The target was a PIN domain-containing protein from Moraxella. Its site was a mostly helical surface with an adjoining loop, and the binder was a 118-residue nanobody.

Target sequence: MNKSCFFDSNILIYAMSDDYPKNQIAQELLNTHHVVISTQVINEFCNVMIKKRYVDFDKLTYIISAFANDYDILTVDTKLAIHALNIKAKYHYSYWDSLMIACALQSNTPILYSEDMHHNHIIENKLTIINPFYKENP

Starting nanobody: QVQLVEYGGGSVQAGGYLRLSCVASGSTFSFLTMGWYRQAPGKERELVASINILGFTNYADSVKGRFTISRDNAKNTVYLQMNSLKPEDTAVYYCAARELLNLDYDYWGQGTQVTVSS

The predicted pose of the binder on its target:
Amino acid sequence: MNKSCFFDSNILIYAMSDDYPKNQIAQELLNTHHVVISTQVINEFCNVMIKKRYVDFDKLTYIISAFANDYDILTVDTKLAIHALNIKAKYHYSYWDSLMIACALQSNTPILYSEDMHHNHIIENKLTIINPFYKENP
Amino acid sequence: QVQLVEYGGGSVQAGGYLRLSCVASGSTFSFLTMGWYRQAPGKERELVASINILGFTNYADSVKGRFTISRDNAKNTVYLQMNSLKPEDTAVYYCAARELLNLDYDYWGQGTQVTVSS
């Protein structure tokens, strides 16, 4: 039975890219877990794809629809924004990273996969942040 | 359902070139990841090249710089341009397709033989 995990937008972005080997690592993670993301992740993905000039909006819409069909998506609301401010005050991540953490906590997932946060940081004794691309000796 | 038919296989001398094409029938070609696999006698089938819905490509190390995958969504066709061919490239080449979020390729062609003689 696949473990439910929360995923940062960069994992989805790598999975759709040609950035080897990160693209393969991301693809395998997304296919071996029950994927949970938030509407923040969706918006960040869209923003990055548009900035990279992947402006075939029919294809972007198809991709977002596929995420919605196959993944559990948590809608970000004002309660989560307030929780993000509490996370930011306690753990000193950026607001956007703190919102990601708040969403992962709300979803009751034990792992948040993210490249940009502190690898192995344990939040509230409930959530472990894992950088799946982490290398001890690059 | 997607059906895939390969064209362009044949025999060629080392250093030569071939262009494979794969025509898809059924709906939704432009939303599939397309790939080329090959299988030599006594060896496992291996990925040669892939191209996803956004046009991003991946290549096996053994073919980088020699092979180019491309797609023409208007013609429901994926291509493999094979340059600087080597005897080691001899294999049956298969066109394959997968859905956006699948790791595994669910649709396969029947294959086309490529033979590179020294």
């Amino acid at each position: 039975m696949n473990k439910s995990c929360f995923f940062d937008s960069n994992i989805l972005i790598y999975a759709m890219s040609d950035d080897y080997p990160k693209n393969q690592i991301a693809q395998e993670l997304l296919n071996t877990h029950h994927v949970v993301i938030s509407t923040q992740v969706i918006n960040e993905f869209c923003n990055v794809m548009i900035k990279k000039r992947y402006v075939d909006f029919d294809k972007l819409t198809y991709i977002i629809s596929a995420f919605a069909n196959d993944y559990d998506i948590l809608t970000v609301d004002t309660k989560l924004a307030i929780h993000a401010l509490n996370i930011k005050a306690k753990y000193h991540y950026s607001y956007w990273d703190s919102l990601m953490i708040a969403c992962a906590l709300q979803s009751n997932t034990p792992i948040l996969y993210s490249e940009d946060m502190h690898h192995n940081h344990i939040i509230e004794n409930k959530l472990t942040i894992i950088n799946p691309f982490y290398k001890e000796n690059p | 359902q997607v059906q895939l038919v390969e064209y362009g296989g044949g025999s060629v001398q080392a250093g030569g070139y071939l262009r494979l094409s794969c025509v898809a029938s059924g709906s939704t070609f432009s939303f599939l990841t397309m790939g080329w696999y090959r299988q030599a006698p006594g060896k496992e089938r291996e990925l040669v090249a892939s191209i996803n819905i956004l046009g991003f490509t991946n290549y096996a190390d053994s073919v980088k710089g020699r092979f180019t995958i491309s797609r023409d969504n208007a013609k429901n066709t994926v291509y493999l341009q094979m340059n600087s061919l080597k005897p080691e490239d001899t294999a049956v080449y298969y066109c394959a397709a997968r859905e956006l979020l699948n790791l595994d390729y669910d649709y396969w062609g029947q294959g086309t033989q490529v033979t590179v003689s020294s």

Nothing was measured in a lab: structures and outcomes alike were computed. Numbering ran sequentially along each chain, without an antibody scheme. Each mutant of the binder was compared with the baseline, the best design so far, and its edits were carried forward only if it became the new baseline.

## Mutant 1: N52Y

N52Y replaced a CDR2 asparagine that hydrogen-bonded to the backbone of target Met16. The predicted verdict was strongly detrimental. No reliable pose emerged, probably because the bulky ring could not reproduce the short amide's bond.

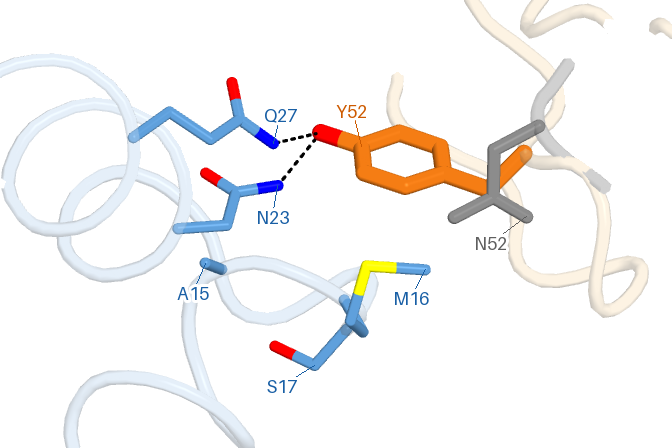
N52Y near target Met16, Ser17 and Asn23, with the old side chain gray, the new one orange and target residues blue. In every panel, a dashed line is a polar contact in that particular model; the discussion ignores those that don't recur across predictions.

## Mutant 2: S30W

In CDR1, Ser30 only grazed target Lys59. Consider S30W, which was predicted to worsen binding greatly. The nanobody could not be placed with confidence, suggesting that this rim position did not accommodate a large indole.

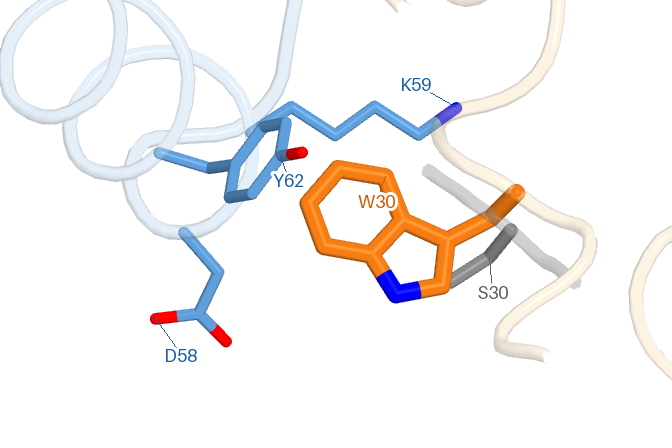
S30W beside target Asp58, Lys59 and Tyr62.

## Mutant 3: I53L

I53L changed a CDR2 residue that lay against target Lys59, Tyr62 and Ile63, its backbone hydrogen-bonded to Lys59. The takeaway: predicted binding improved, making this the baseline. Leu53 kept only the packing with Lys59 and Ile63 in this model, so the contacts did not explain the gain.

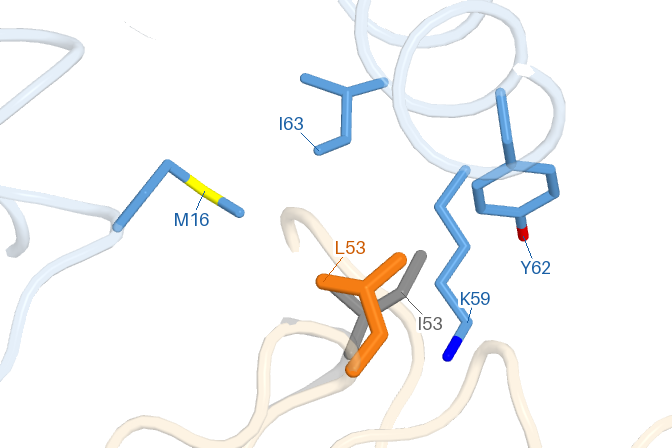
I53L among target Lys59, Tyr62 and Ile63.

## Mutant 4: F31S and F56W

F31S removed a CDR1 ring from target Lys59 and Tyr62, while F56W enlarged a CDR2 ring touching target Met16, Ser17, Asp18 and Tyr54. The computed verdict was a loss. The pose became uncertain, and either lost packing or added bulk could have been responsible.

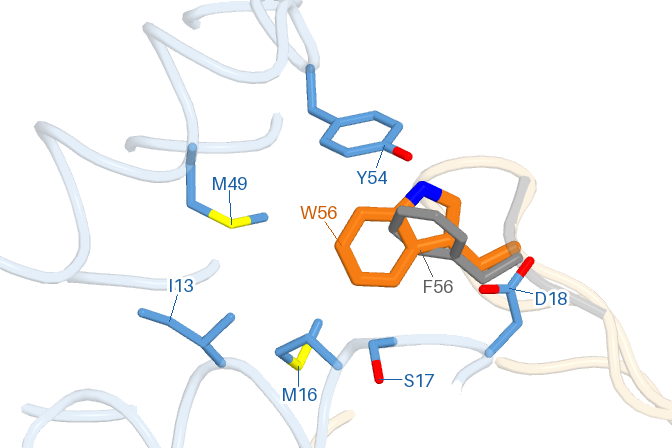
F56W near target Met16, Ser17, Asp18 and Tyr54.

## Mutant 5: L53A

L53A shortened the leucine resting on target Lys59 and Ile63. Applied to the baseline, it strongly disfavored predicted binding. No dependable complex formed in the model, plausibly because a methyl group could not cover the nonpolar surface that leucine or isoleucine reached.

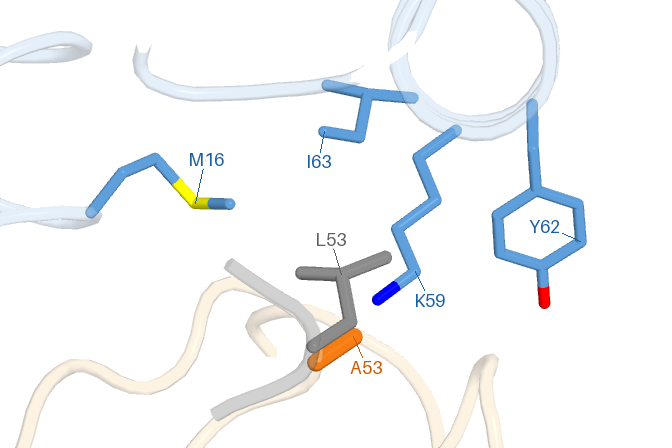
L53A facing target Lys59, Tyr62 and Ile63.

## Mutant 6: F31Y and L103A

F31Y added a hydroxyl to the ring against target Lys59 and Tyr62, and L103A trimmed a CDR3 leucine touching target Gln27 and Asn31. The prediction judged the pair beneficial, and both edits entered the baseline. Tyr31 kept the same partners, while Ala103 touched only Asn31. Less hydrophobic side chains may have suited these polar edges, though neither edit was tested alone.

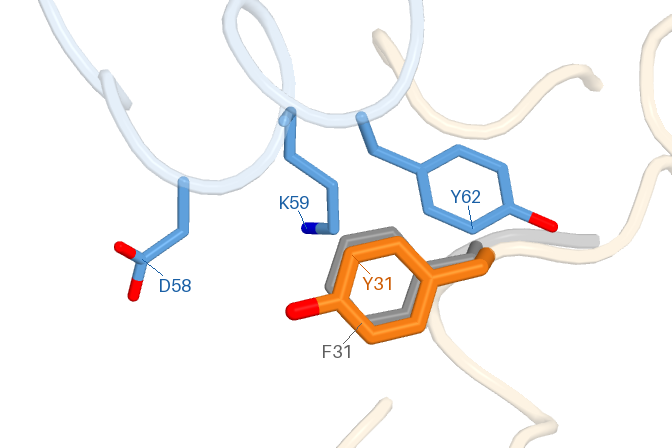
F31Y beside target Asp58, Lys59 and Tyr62.

## Mutant 7: L54F

Leu54 in CDR2 nestled against target Met16, Tyr54 and Ile63. Consider L54F, which sharply worsened modelled binding. The ring gained target Met49 and Lys59 but left Met16, which binder Phe56 now touched. Leucine's shape apparently mattered more than reaching new neighbors.

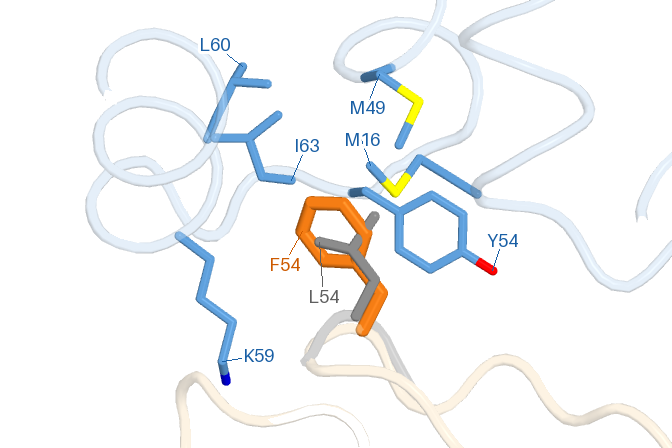
L54F among target Met16, Met49, Tyr54, Lys59 and Ile63.

## Mutant 8: Y31F and A103T

Y31F removed the hydroxyl near target Lys59 and Tyr62, and A103T enlarged the residue against target Asn31. Here the takeaway was that predicted binding deteriorated. Both positions kept their partners, while binder Leu54 gained target Met49 and Val55, and binder Phe56 gained target Met16. These contacts left the loss unexplained.

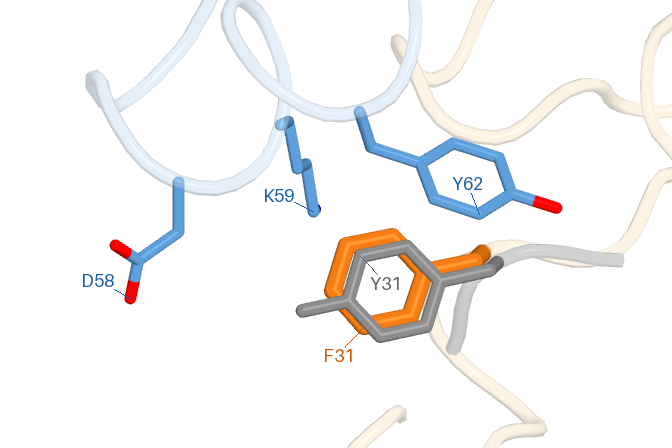
Y31F near target Asp58, Lys59 and Tyr62.

## Mutant 9: L101F

L101F altered a CDR3 leucine seated among target Ala66, Phe67, Asp70 and Tyr71. The verdict was a predicted loss. Phe101 traded Asp70 for target Met16, and binder Leu100 picked up Ala66. The flat ring perhaps fitted this patch less well than a branched chain.

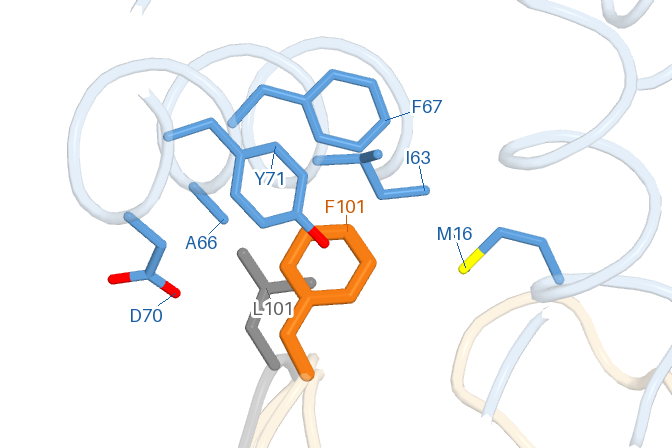
L101F among target Met16, Ala66, Phe67, Asp70 and Tyr71.

## Mutant 10: L53F and L54H

L53F replaced the leucine on target Lys59, Tyr62 and Ile63, and L54H the one on target Met16, Tyr54 and Ile63. Applied together, they heavily disfavored computed binding. No trustworthy pose remained. Adjacent rings, one of them polar, may have been too much for this hydrophobic patch.

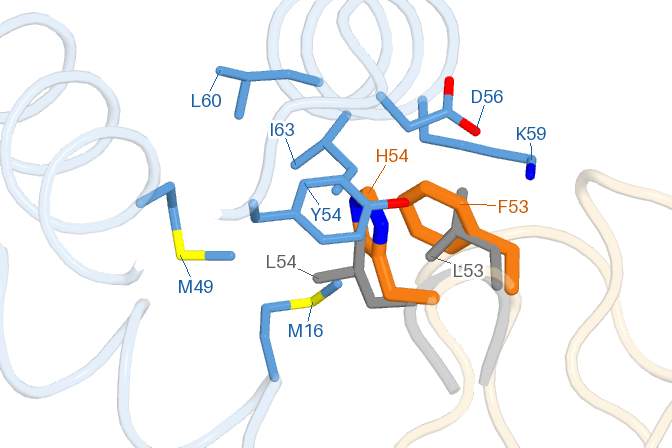
L53F and L54H laid onto the earlier design's pose, near target Met16, Tyr54, Lys59 and Ile63.

## Mutant 11: L54F and L101Y

L54F changed the leucine against target Met16, Tyr54 and Ile63, and L101Y the one against target Ala66, Phe67, Asp70 and Tyr71. The mutant was predicted to be highly detrimental, and its placement was uncertain. L54F had been very costly alone, so the effect of Tyr101 remained unknown.

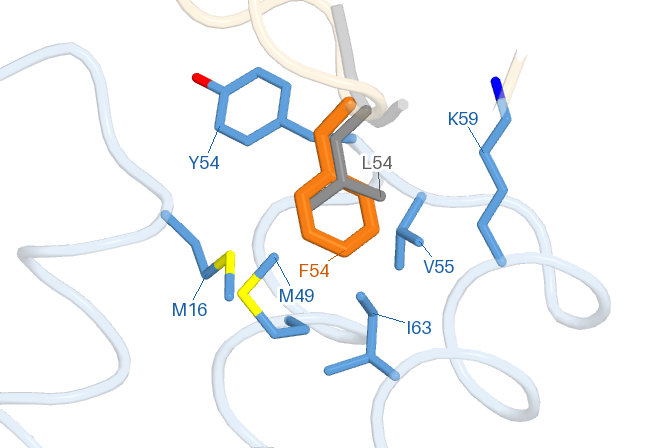
L54F near target Met16, Met49, Tyr54 and Ile63.

## Mutant 12: F56S

Binder Phe56 leaned on the target loop at Ser17 and Asp18. Consider F56S, which improved predicted binding and joined the baseline. Ser56 kept both contacts and added a hydrogen bond to the backbone of target Met16. A small hydroxyl group likely suited this polar loop better than a nonpolar ring.

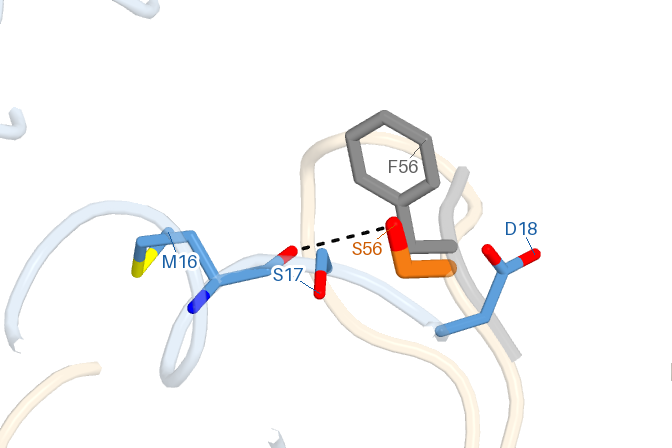
F56S beside target Met16, Ser17 and Asp18.

## Mutant 13: Y31F and L101F

Y31F altered the ring on target Lys59 and Tyr62, and L101F the leucine on target Ala66, Phe67, Asp70 and Tyr71. The takeaway: modelled binding deteriorated badly. Phe31 kept its partners, but Phe101 lost Asp70 and Tyr71, which probably contributed, given that L101F had also lost ground alone.

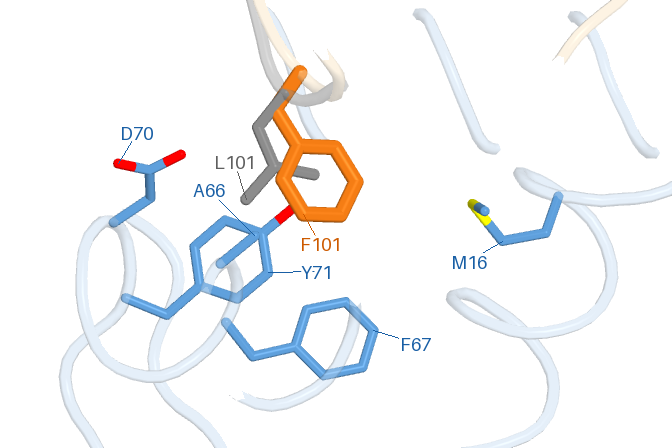
L101F facing target Ala66, Phe67, Asp70 and Tyr71.

## Mutant 14: L54S and T57V

L54S shrank the leucine on target Met16, Tyr54 and Ile63, while T57V changed a CDR2 threonine that brushed target Asp18 and Asn23. The computed verdict was a large loss, with no convincing pose. Lost hydrophobic packing at binder position 54 seemed the likelier cause, but the edits were not separated.

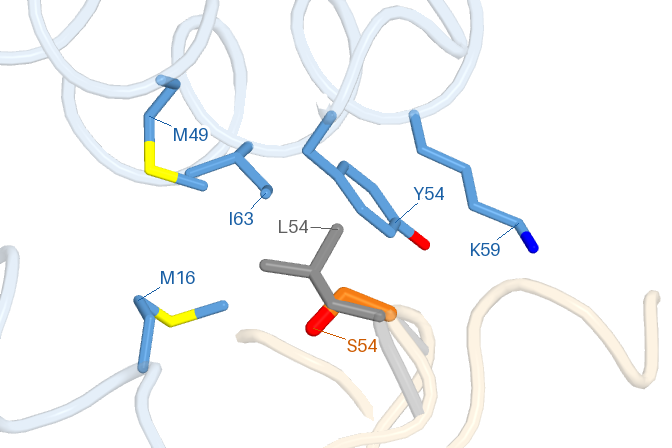
L54S laid onto the earlier design's pose, near target Met16, Tyr54 and Ile63.

## Mutant 15: E99D and L101F

E99D shortened a CDR3 glutamate hydrogen-bonded to target Tyr62, and L101F replaced the leucine on target Ala66, Phe67, Asp70 and Tyr71. Applied to the baseline, the pair strongly disfavored predicted binding. Asp99 only skimmed Tyr62, presumably too short for the bond, and Phe101 lost Asp70 and Tyr71. Both changes could have contributed.

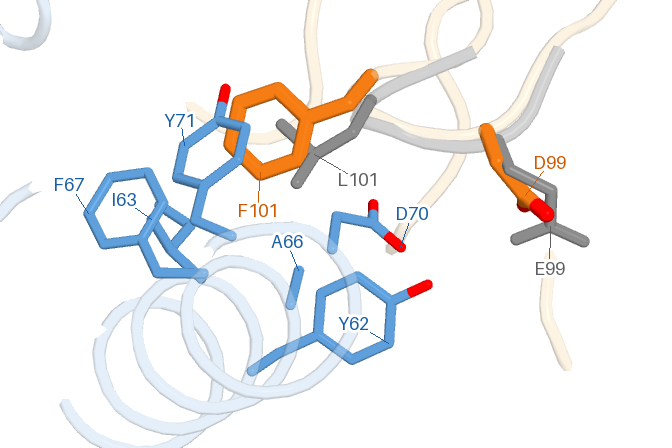
E99D and L101F near target Tyr62, Ala66, Phe67 and Tyr71.

## Mutant 16: L100F and A103S

L100F enlarged a CDR3 leucine against target Met16, Tyr62 and Ile63, and A103S added a hydroxyl beside target Asn31. The predicted verdict was detrimental. Both kept their partners and Phe100 added target Ala66, but binder Leu53 lost its packing against target Lys59. The ring may have nudged CDR2, although Ser103 could not be ruled out.

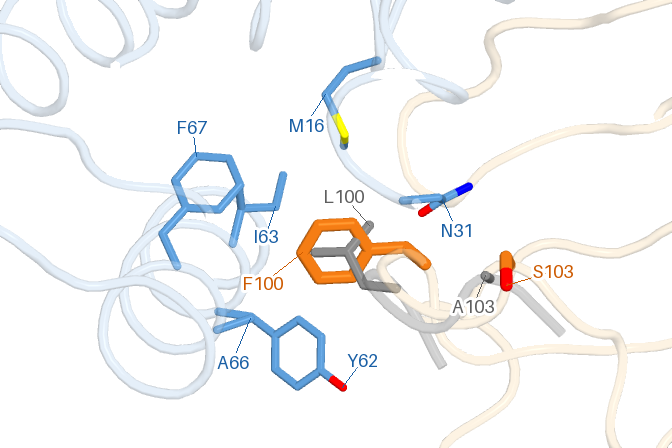
L100F and A103S near target Met16, Asn31, Tyr62, Ile63 and Ala66.

## Mutant 17: T33V and N58Q

Thr33 in CDR1 had no lasting target contact, while Asn58 in CDR2 hydrogen-bonded to target Asn23. Consider T33V with N58Q, which improved predicted binding and became the baseline. Gln58 bonded to target Gln27 instead, Val33 still had no consistent partner, and binder Leu53 lost a backbone hydrogen bond to target Lys59 seen in the preceding baseline. The longer amide may have found better geometry, or valine may have steadied the binder.

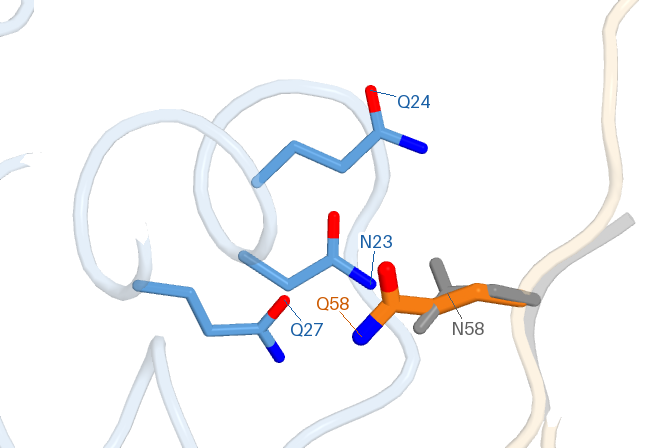
N58Q beside target Asn23, Gln24 and Gln27.

## What the predictions favored

Mutant 17 was the best design overall, carrying F31Y, T33V, I53L, F56S, N58Q and L103A. It was predicted to bind far better than the start, with a confidently modelled interface.

Final sequence: QVQLVEYGGGSVQAGGYLRLSCVASGSTFSYLVMGWYRQAPGKERELVASINLLGSTQYADSVKGRFTISRDNAKNTVYLQMNSLKPEDTAVYYCAARELLNADYDYWGQGTQVTVSS

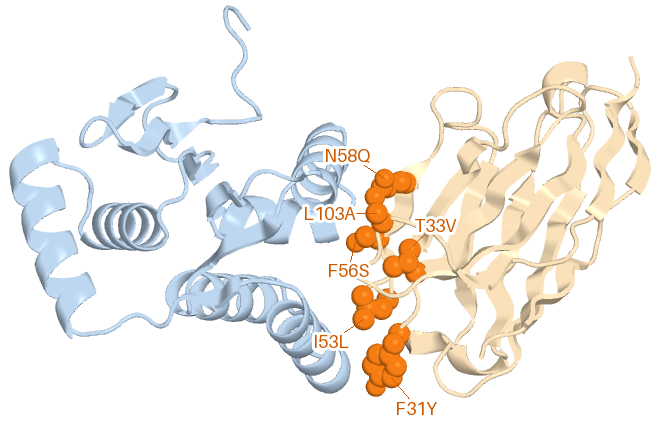
The final complex, with the target pale blue, the binder pale orange and side chains that differ from the start as orange spheres.

The predictions favored a core of binder leucines: Leu53 on target Lys59, Tyr62 and Ile63, Leu54 and Leu100 on target Met16 and Ile63, and Leu101 on target Ala66, Phe67, Asp70 and Tyr71. Every mutant that shrank one of these or gave it a ring fared worse, even when new contacts appeared.

Around that core, they favored polar side chains of suitable reach: binder Asn52 and Ser56 for the backbone of target Met16, binder Gln58 for target Gln27, and binder Glu99 for target Tyr62. At the edges, aromatic Tyr31 covered target Lys59 and Tyr62, and small Ala103 met target Asn31. The evidence for binder positions 31, 33, 58, 99, 100 and 103 came only from paired edits.

Overall, the predictions favored keeping leucines against the helices, offering the target loop small hydrogen-bond donors, and avoiding bulky rings at binder positions 30 and 52 and throughout the core.